Target, the zinc-ribbon 15 domain-containing protein from Devosia: MPSPYRGEMPYPGKEWTLRHAAEDGQIVICKCNLCKREVRYLAADLLPFLHPDRDALEPPFACSRCGNANWVRVTLTYPTSWDFGVMVIRRPGAVKQVQTWKWVKLGE

Starting nanobody (both chains are numbered sequentially): QVQLQESGGGLVQAGGSLRLSCAASGSTISGVTVGWYRQAPGKQREFVAISDRRGTYYAGSVKGRFTISRDNAKNTVYLQMNSLEPEDTAVYYCNVFIDFDIYWGQGTQVTVSA

Predicted starting complex, target first:
């Protein structure tokens, strides 16, 4: 976490769960450090698909183009007033053989 | 493109067992988060089991009775379901979390009669 923490933030890989991130309104930023793809999700949008008690910093998605999930890293952030209407995030869309995602501005 | 195919569903009496399979093609599942979900008629899809790099997780209603596993050589995910109850009746779906997306199978029906 790049900003000061309020006494309950865990060290990476410990005790900060997806449920905590969702309750705090955090954004989950997934980046593959090899191929540089970056996708942002609302933590709350991941809850239907992942166990709520999982480590929030464990990458939920592998990157097949890099051949190694170890290059995907997660950053958690809080939206700021500057992000609404500007930050592009991925949200659940229609359900079919592959889960689709739609791109929206934060807050829409 | 990643494709998933479930099999192993069917009709079973309460107390019985079934093993569901989910064969993946188009990408390896080694190191990939994979899961099982179910949806009963008229209800929302619910989480059953998930396996990631850190371990396995189960819904409280199936813990101790169901086991998720995988065989990386066959690129296949399994759900061993023991001590089945009528409330386990649902369409069961597998999924995988790869390339910033979630891929789902078509589902397999499991019906548990009293």
């Amino acid at each position: 976490m790049p900003s000061p923490y309020r006494g309950e933030m865990p060290y990476p890989g410990k005790e900060w769960t997806l449920r905590h991130a969702a309750e705090d309104g955090q954004i989950v930023i997934c980046k593959c450090n090899l191929c540089k793809r970056e996708v942002r999700y609302l933590a709350a949008d991941l809850l239907p698909f992942l166990h709520p008690d999982r480590d929030a910093l464990e990458p939920p998605f592998a990157c097949s183009r890099c051949g190694n999930a170890n290059w995907v890293r997660v950053t958690l952030t809080y939206p700021t007033s500057w992000d609404f209407g500007v930050m592009v995030i991925r949200r659940p869309g229609a359900v079919k053989q592959v889960q689709t995602w739609k791109w929206v501005k934060l807050g829409e | 493109q990643v494709q998933l195919q479930e099999s192993g569903g069917g009709l079973v009496q309460a107390g019985g067992s079934l093993r569901l399979s989910c064969a993946a093609s188009g990408s390896t599942i080694s190191g990939v988060t994979v899961g099982w979900y179910r949806q009963a008629p008229g209800k929302q899809r619910e989480f059953v089991a998930i396996s990631d790099r850190r371990g396995t997780y189960y819904a409280g209603s199936v813990k101790g009775r169901f086991t998720i596993s995988r065989d990386n050589a066959k690129n296949t995910v399994y759900l061993q379901m023991n001590s089945l109850e009528p409330e386990d009746t649902a369409v069961y779906y597998c999924n995988v979390f790869i390339d910033f997306d979630i891929y789902w199978g078509q589902g397999t029906q499991v019906t548990v009669s009293a």

Every structure and binding outcome here is a prediction from computer-built interfaces, not a measurement.

## Design 1: R54E and I102R

With R54E and I102R, the nanobody is predicted to fall far behind the starting design, and no reliable binding pose emerges. The binder's R54, in CDR2, forms salt bridges with the target's D55 and E58, so a glutamate there could repel both. In CDR3, I102R puts a charge where isoleucine rested against the target's F49 and F61. Either could be responsible, and the starting design remains the current lead.

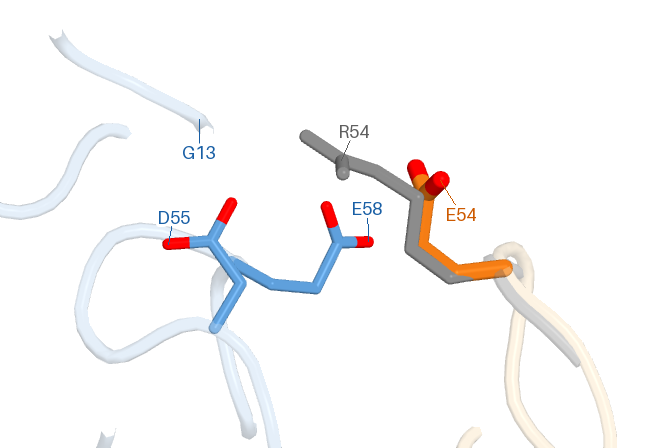
R54E, overlaid on the earlier pose near the target's G13, D55 and E58, with the old side chain gray, the new one orange and target residues blue. Only one of the repeated predictions is pictured each time, with dashes for its possible hydrogen bonds; the text goes by what most predictions agree on, which may be fewer bonds.

## Design 2: D52N and Y57F

Given D52N and Y57F, both in CDR2, predicted binding drops sharply. The binder's D52 pairs with the target's R54, and neutral asparagine cannot keep that salt bridge. Y57, which lies against the target's H51, loses only its hydroxyl. The charge looks the likelier cause, but there is no dependable pose to confirm it.

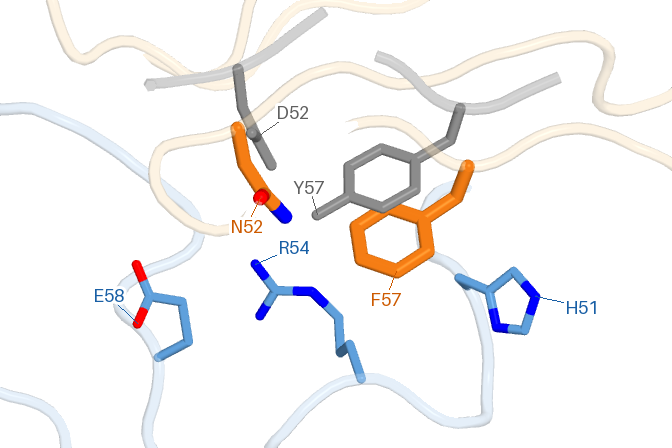
D52N and Y57F, with the target's H51, R54 and E58.

## Design 3: V32Y and I98G

The modeled complex suggests that V32Y and I98G tighten binding. In CDR1, V32 only grazed the target's A62, whereas the larger tyrosine packs against the target's F61. In CDR3, glycine gives up the contacts I98 made with the target's A62 and S64.

The pose shifts. The backbone hydrogen bond to the target's A62 passes from the binder's F97 to its G31, while T33 gains a backbone bond to the target's P60 and packing against L50. The binder's R54 loses its salt bridge to D55, and F97 leaves F49. Trimming CDR3 may make room for CDR1, though the credit belongs to the pair. This becomes the current lead.

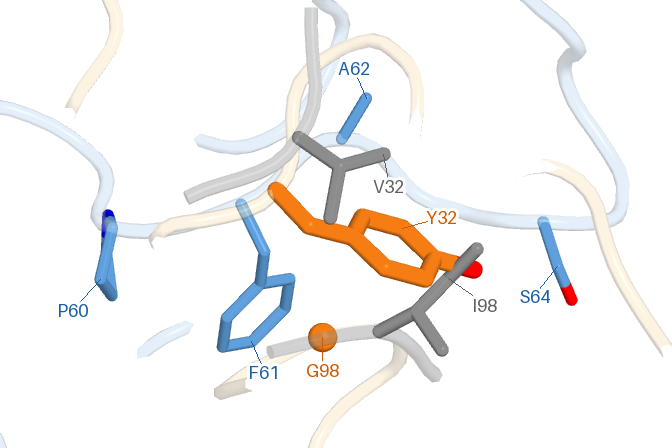
V32Y and I98G, with the target's P60, F61, A62 and S64.

## Design 4: R54N and F100L

Think of R54N with F100L as a major downgrade to predicted binding. The first removes the binder's salt bridge to the target's E58. The second, in CDR3, replaces a ring that sat against the target's C30, R37, V39 and F61. No convincing pose remains, so this design alone cannot tell us which mutation matters.

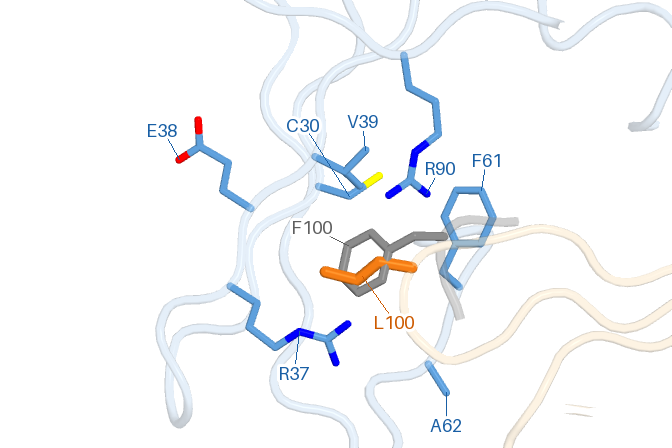
F100L, with target residues including C30, R37, V39 and F61.

## Design 5: R54N and I102V

R54N paired with I102V is predicted to outperform the current lead, and takes its place. N54 stays against the target's E58 without a salt bridge, and the smaller V102 still reaches the target's F49. The binder's R53 trades its own salt bridge to E58 for a hydrogen bond to the backbone of F61, and its Y37 loses packing against P48. These contacts do not clearly explain the gain. Still, R54N is tolerated here, which casts suspicion on F100L or the combination in design 4.

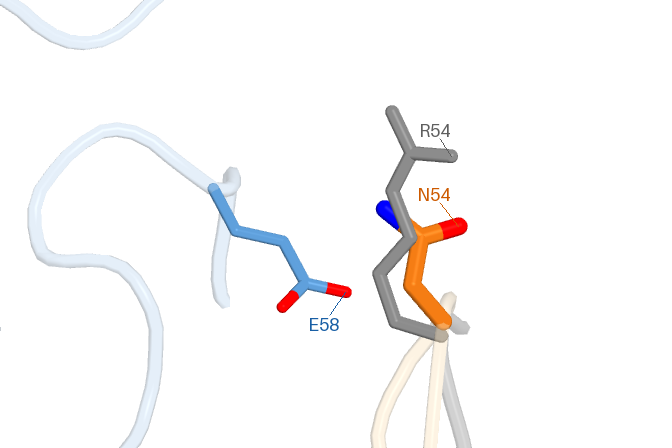
R54N beside the target's E58.

## Design 6: F100N

With F100N alone, predicted binding rises. In the current lead, the binder's F100 now lies against the target's R37 and S64, both polar. Asparagine hydrogen bonds to both, although a backbone bond to the target's R90 goes. A small amide probably suits this spot better than a greasy ring, and leucine could not have offered such side-chain bonds either. F100N is carried forward in the new lead.

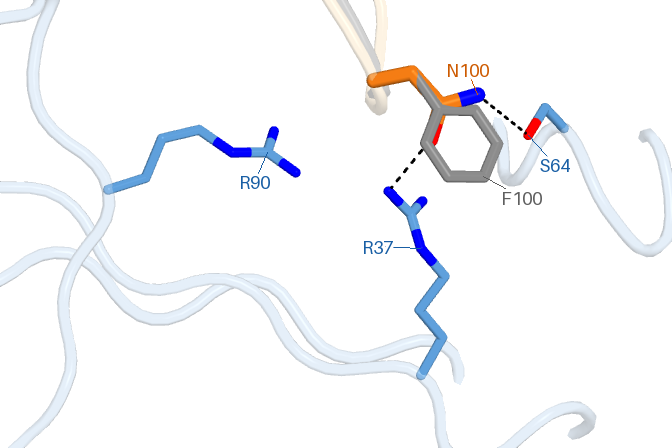
F100N, with the target's R37, S64 and R90.

## Design 7: Y32S and Y57Q

The model suggests that Y32S and Y57Q loosen binding considerably. The binder's Y32 packs against the target's F61 and A62 and hydrogen bonds to the A62 backbone, while serine hardly reaches them. Q57 gains a hydrogen bond to the target's H51 but gives up tyrosine's packing against D53 and R54. In CDR3, bonds from D99 to the target's R37 and from N100 to S64 also go. One new hydrogen bond seems poor compensation for losing both rings.

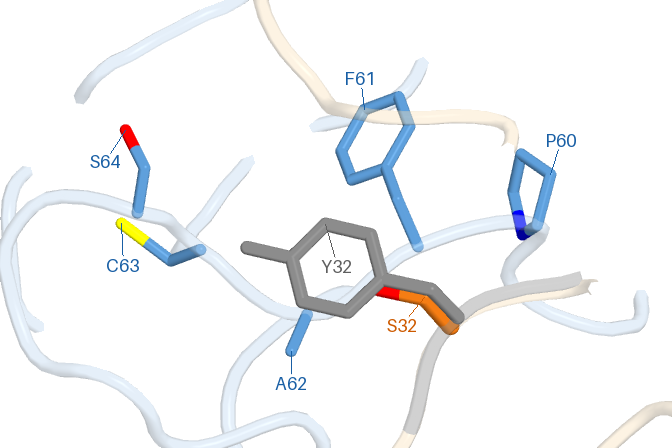
Y32S, with the target's P60 through S64.

## Design 8: Y57G and G98S

Count Y57G with G98S as a downgrade to predicted binding. Glycine strips away the ring that covered the target's H51, D53 and R54, leaving only glancing contact with Y11 and H51. Serine at binder position 98 makes little more contact than glycine did. The missing ring is the more visible loss, though the mutations are not separated.

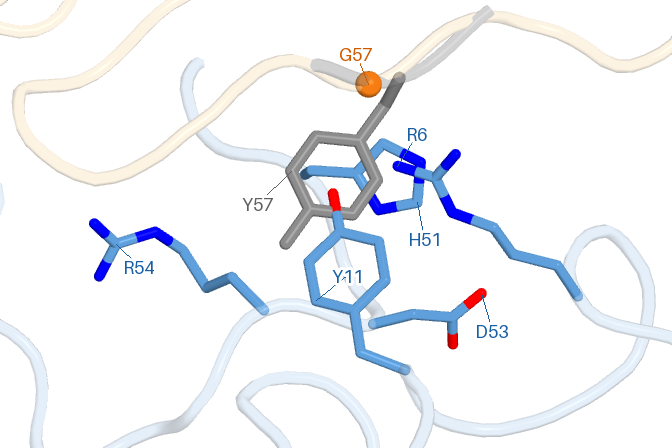
Y57G, with target residues including Y11, H51, D53 and R54.

## Design 9: Y32L and G98F

Y32L with G98F is predicted to underperform the current lead by a wide margin, and yields no trustworthy pose. Leucine is hydrophobic but lacks the hydroxyl that tyrosine can offer the target's A62 backbone. Phenylalanine adds a large ring where glycine just brushed the target's Y41 and F61, so crowding is also possible.

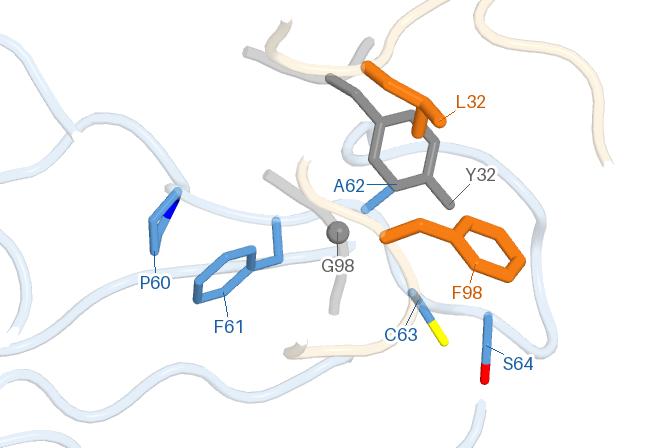
Y32L and G98F, with the target's P60 through S64.

## Design 10: R53L

Given R53L in CDR2, predicted binding falls. In the current lead, the binder's R53 again forms a salt bridge with the target's E58, packs along P59 and A69, and hydrogen bonds to the A69 backbone. Leucine settles against P60 and F61 instead, and the binder's Y32 loses its hold on F61 and A62. Arginine's reach and charge appear to help both directly and by keeping CDR1 seated.

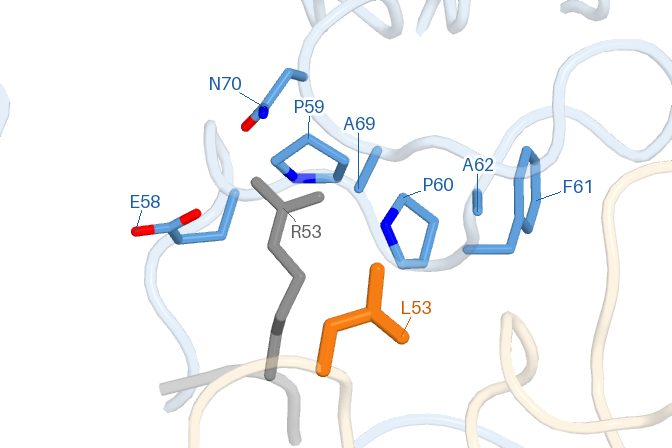
R53L, with target residues including E58, P60, F61 and A69.

## Design 11: T33N and G98A

The modeled complex points to much looser binding with T33N and G98A. The binder's N33 keeps threonine's packing against the target's L50 and its backbone bond to P60, but loses the side-chain bond to the P60 backbone. A98 makes as little contact as glycine. Yet N100 loses its bonds to the target's R37 and S64, and D99 its backbone bond to R37, hinting that these small changes unsettle CDR3.

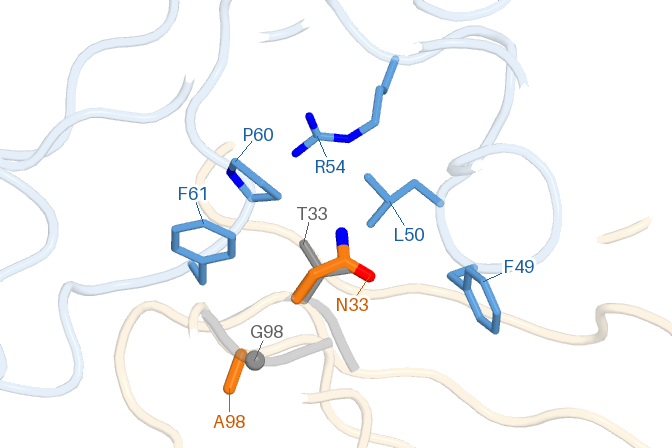
T33N and G98A, with the target's F49, L50, R54, P60 and F61.

## Design 12: F97A

Think of F97A as a severe downgrade to predicted binding. In the current lead, this CDR3 phenylalanine nestles among the target's Y41, L46, F49, L50, P60 and F61. Alanine's methyl group cannot fill that hydrophobic site, and the model no longer settles on a pose. Because the mutation comes alone, it is good evidence that F97 anchors the modeled interface.

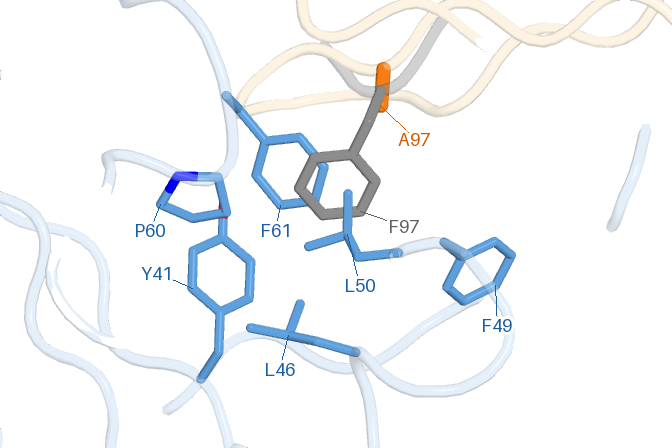
F97A, with the target's Y41, L46, F49, L50, P60 and F61.

## Design 13: D52S and F97R

D52S with F97R is predicted to trail the current lead badly, with no reliable pose. Serine removes the salt bridge to the target's R54. Arginine has bulk, but brings a charge into the hydrophobic site that the binder's F97 occupied. Either change could account for the result.

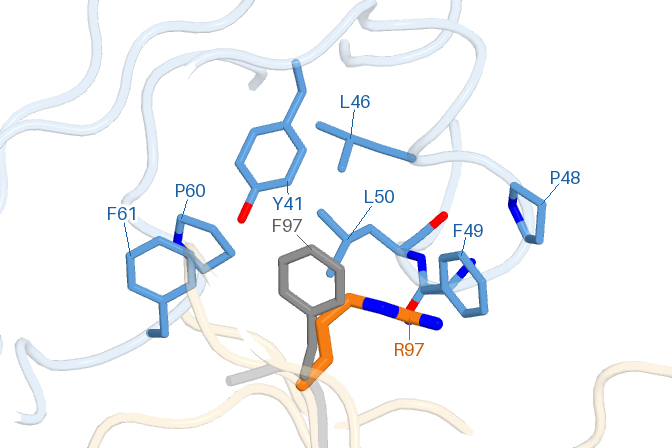
F97R, overlaid on the earlier pose among target residues including Y41, F49, L50 and F61.

## Design 14: Y32I and D99Q

With Y32I and D99Q, predicted binding declines. The binder's I32 still touches the target's F61 but no longer holds A62, and neighboring G31 loses its backbone bond to A62 too. Q99 hydrogen bonds to the target's R37 and S64 but cannot keep aspartate's salt bridge to R37, and N100 lets go of S64. A new contact between the binder's Q3 and the target's T100 apparently falls short of offsetting these losses.

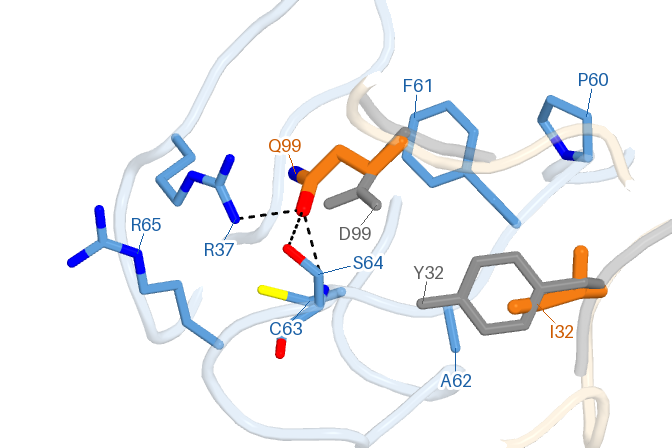
Y32I and D99Q, with the target's R37 and P60 through R65.

## Design 15: G31P and G98L

The model suggests that G31P and G98L greatly weaken binding, leaving no credible pose. The binder's G31 bonds backbone to backbone with the target's A62. Proline lacks a backbone NH and restricts the loop's shape, either of which could break that bond. Leucine at 98, meanwhile, restores bulk close to the target's Y41 and F61.

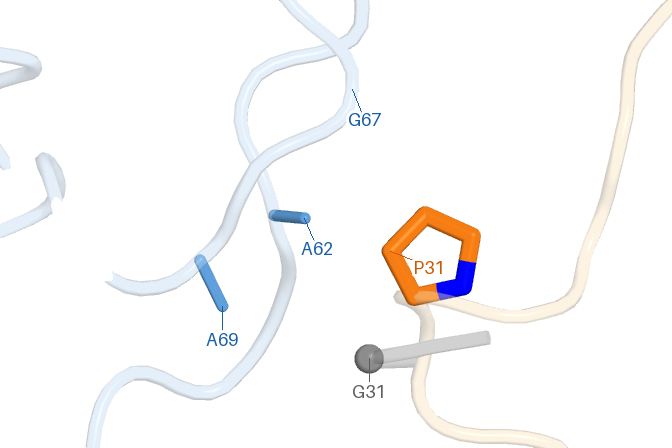
G31P, with the target's A62, G67 and A69.

## Design 16: G98V and V102I

Consider G98V with V102I a steep downgrade to predicted binding, again without a dependable pose. V102I only restores the binder's original residue beside the target's F49, which was compatible with a pose in earlier designs. That makes G98V the likelier cause, perhaps because a branched side chain denies CDR3 the shape that glycine allows.

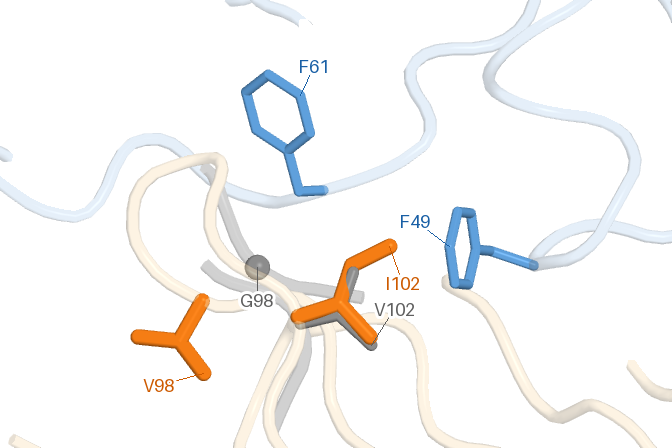
G98V and V102I, with the target's F49 and F61.

## Design 17: F97A and G98Q

F97A with G98Q is predicted to perform far below the current lead, and no clear pose emerges. F97A alone already does this, presumably by vacating the target's hydrophobic site. We learn only that glutamine at the next binder position does not rescue it.

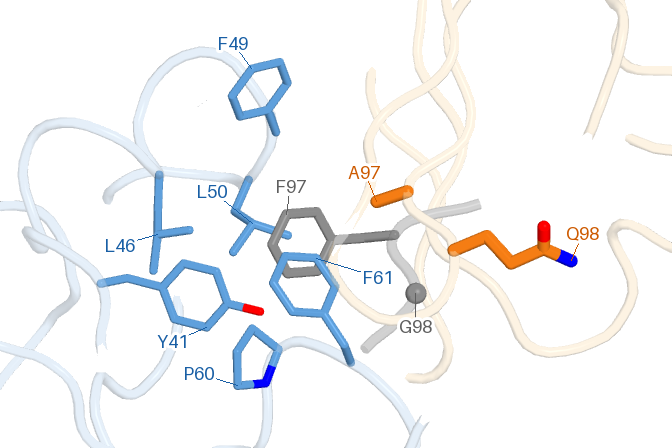
F97A and G98Q, with the target's Y41, L46, F49, L50, P60 and F61.

## Design 18: I50F

Given I50F in CDR2, predicted binding drops. The binder's I50 rests against the target's L50 and H51, and phenylalanine keeps both while also reaching F49. The contacts do not explain the loss, though the larger ring may fit awkwardly. Touching more of the target does not guarantee a better prediction.

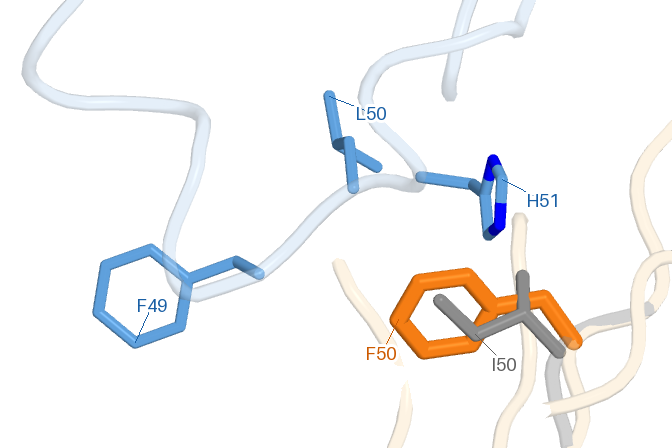
I50F, with the target's F49, L50 and H51.

## What this target wants

The best design overall is design 6, which carries V32Y, R54N, I98G, F100N and I102V. It is predicted to bind far better than the start, with a confidently modeled interface.

Final sequence: QVQLQESGGGLVQAGGSLRLSCAASGSTISGYTVGWYRQAPGKQREFVAISDRNGTYYAGSVKGRFTISRDNAKNTVYLQMNSLEPEDTAVYYCNVFGDNDVYWGQGTQVTVSA

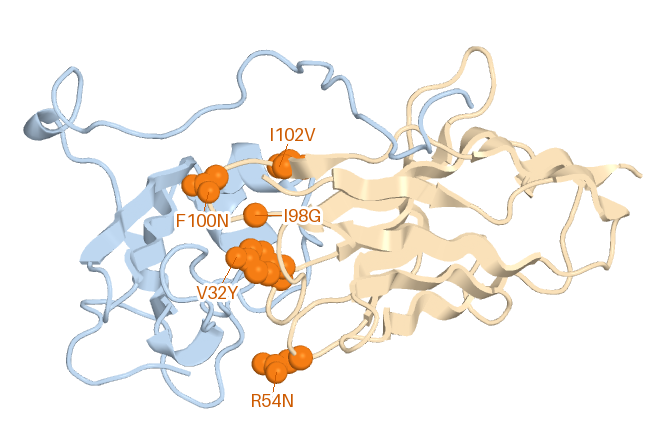
The final complex, with the target pale blue, the binder pale orange and side chains that differ from the start as orange spheres.

The predictions favor a large hydrophobic anchor at binder position 97, where phenylalanine sits among the target's Y41, L46, F49, L50, P60 and F61. Around it, the binder's V102 and framework W104 cover F49, framework Y37 bonds to the P48 and F49 backbone, and I50 and framework F47 meet H51.

Along the target's P60 to A62, they favor CDR1's G31, Y32 and T33, which combine packing with hydrogen bonds to the target's backbone. Near the target's R37 and S64, they favor short polar side chains, the binder's D99 and N100. In CDR2, they favor R53 facing the target's E58, D52 facing its R54, and Y57 lying across its H51, D53 and R54. Neutral N54 suffices beside E58.

They disfavor shrinking F97, making position 53 hydrophobic and enlarging I50 to phenylalanine, each tested alone. Every design that gives G98 a side chain or replaces D52, Y32 or Y57 also fares worse, but those mutations always come in pairs, so the case for keeping each residue is less certain.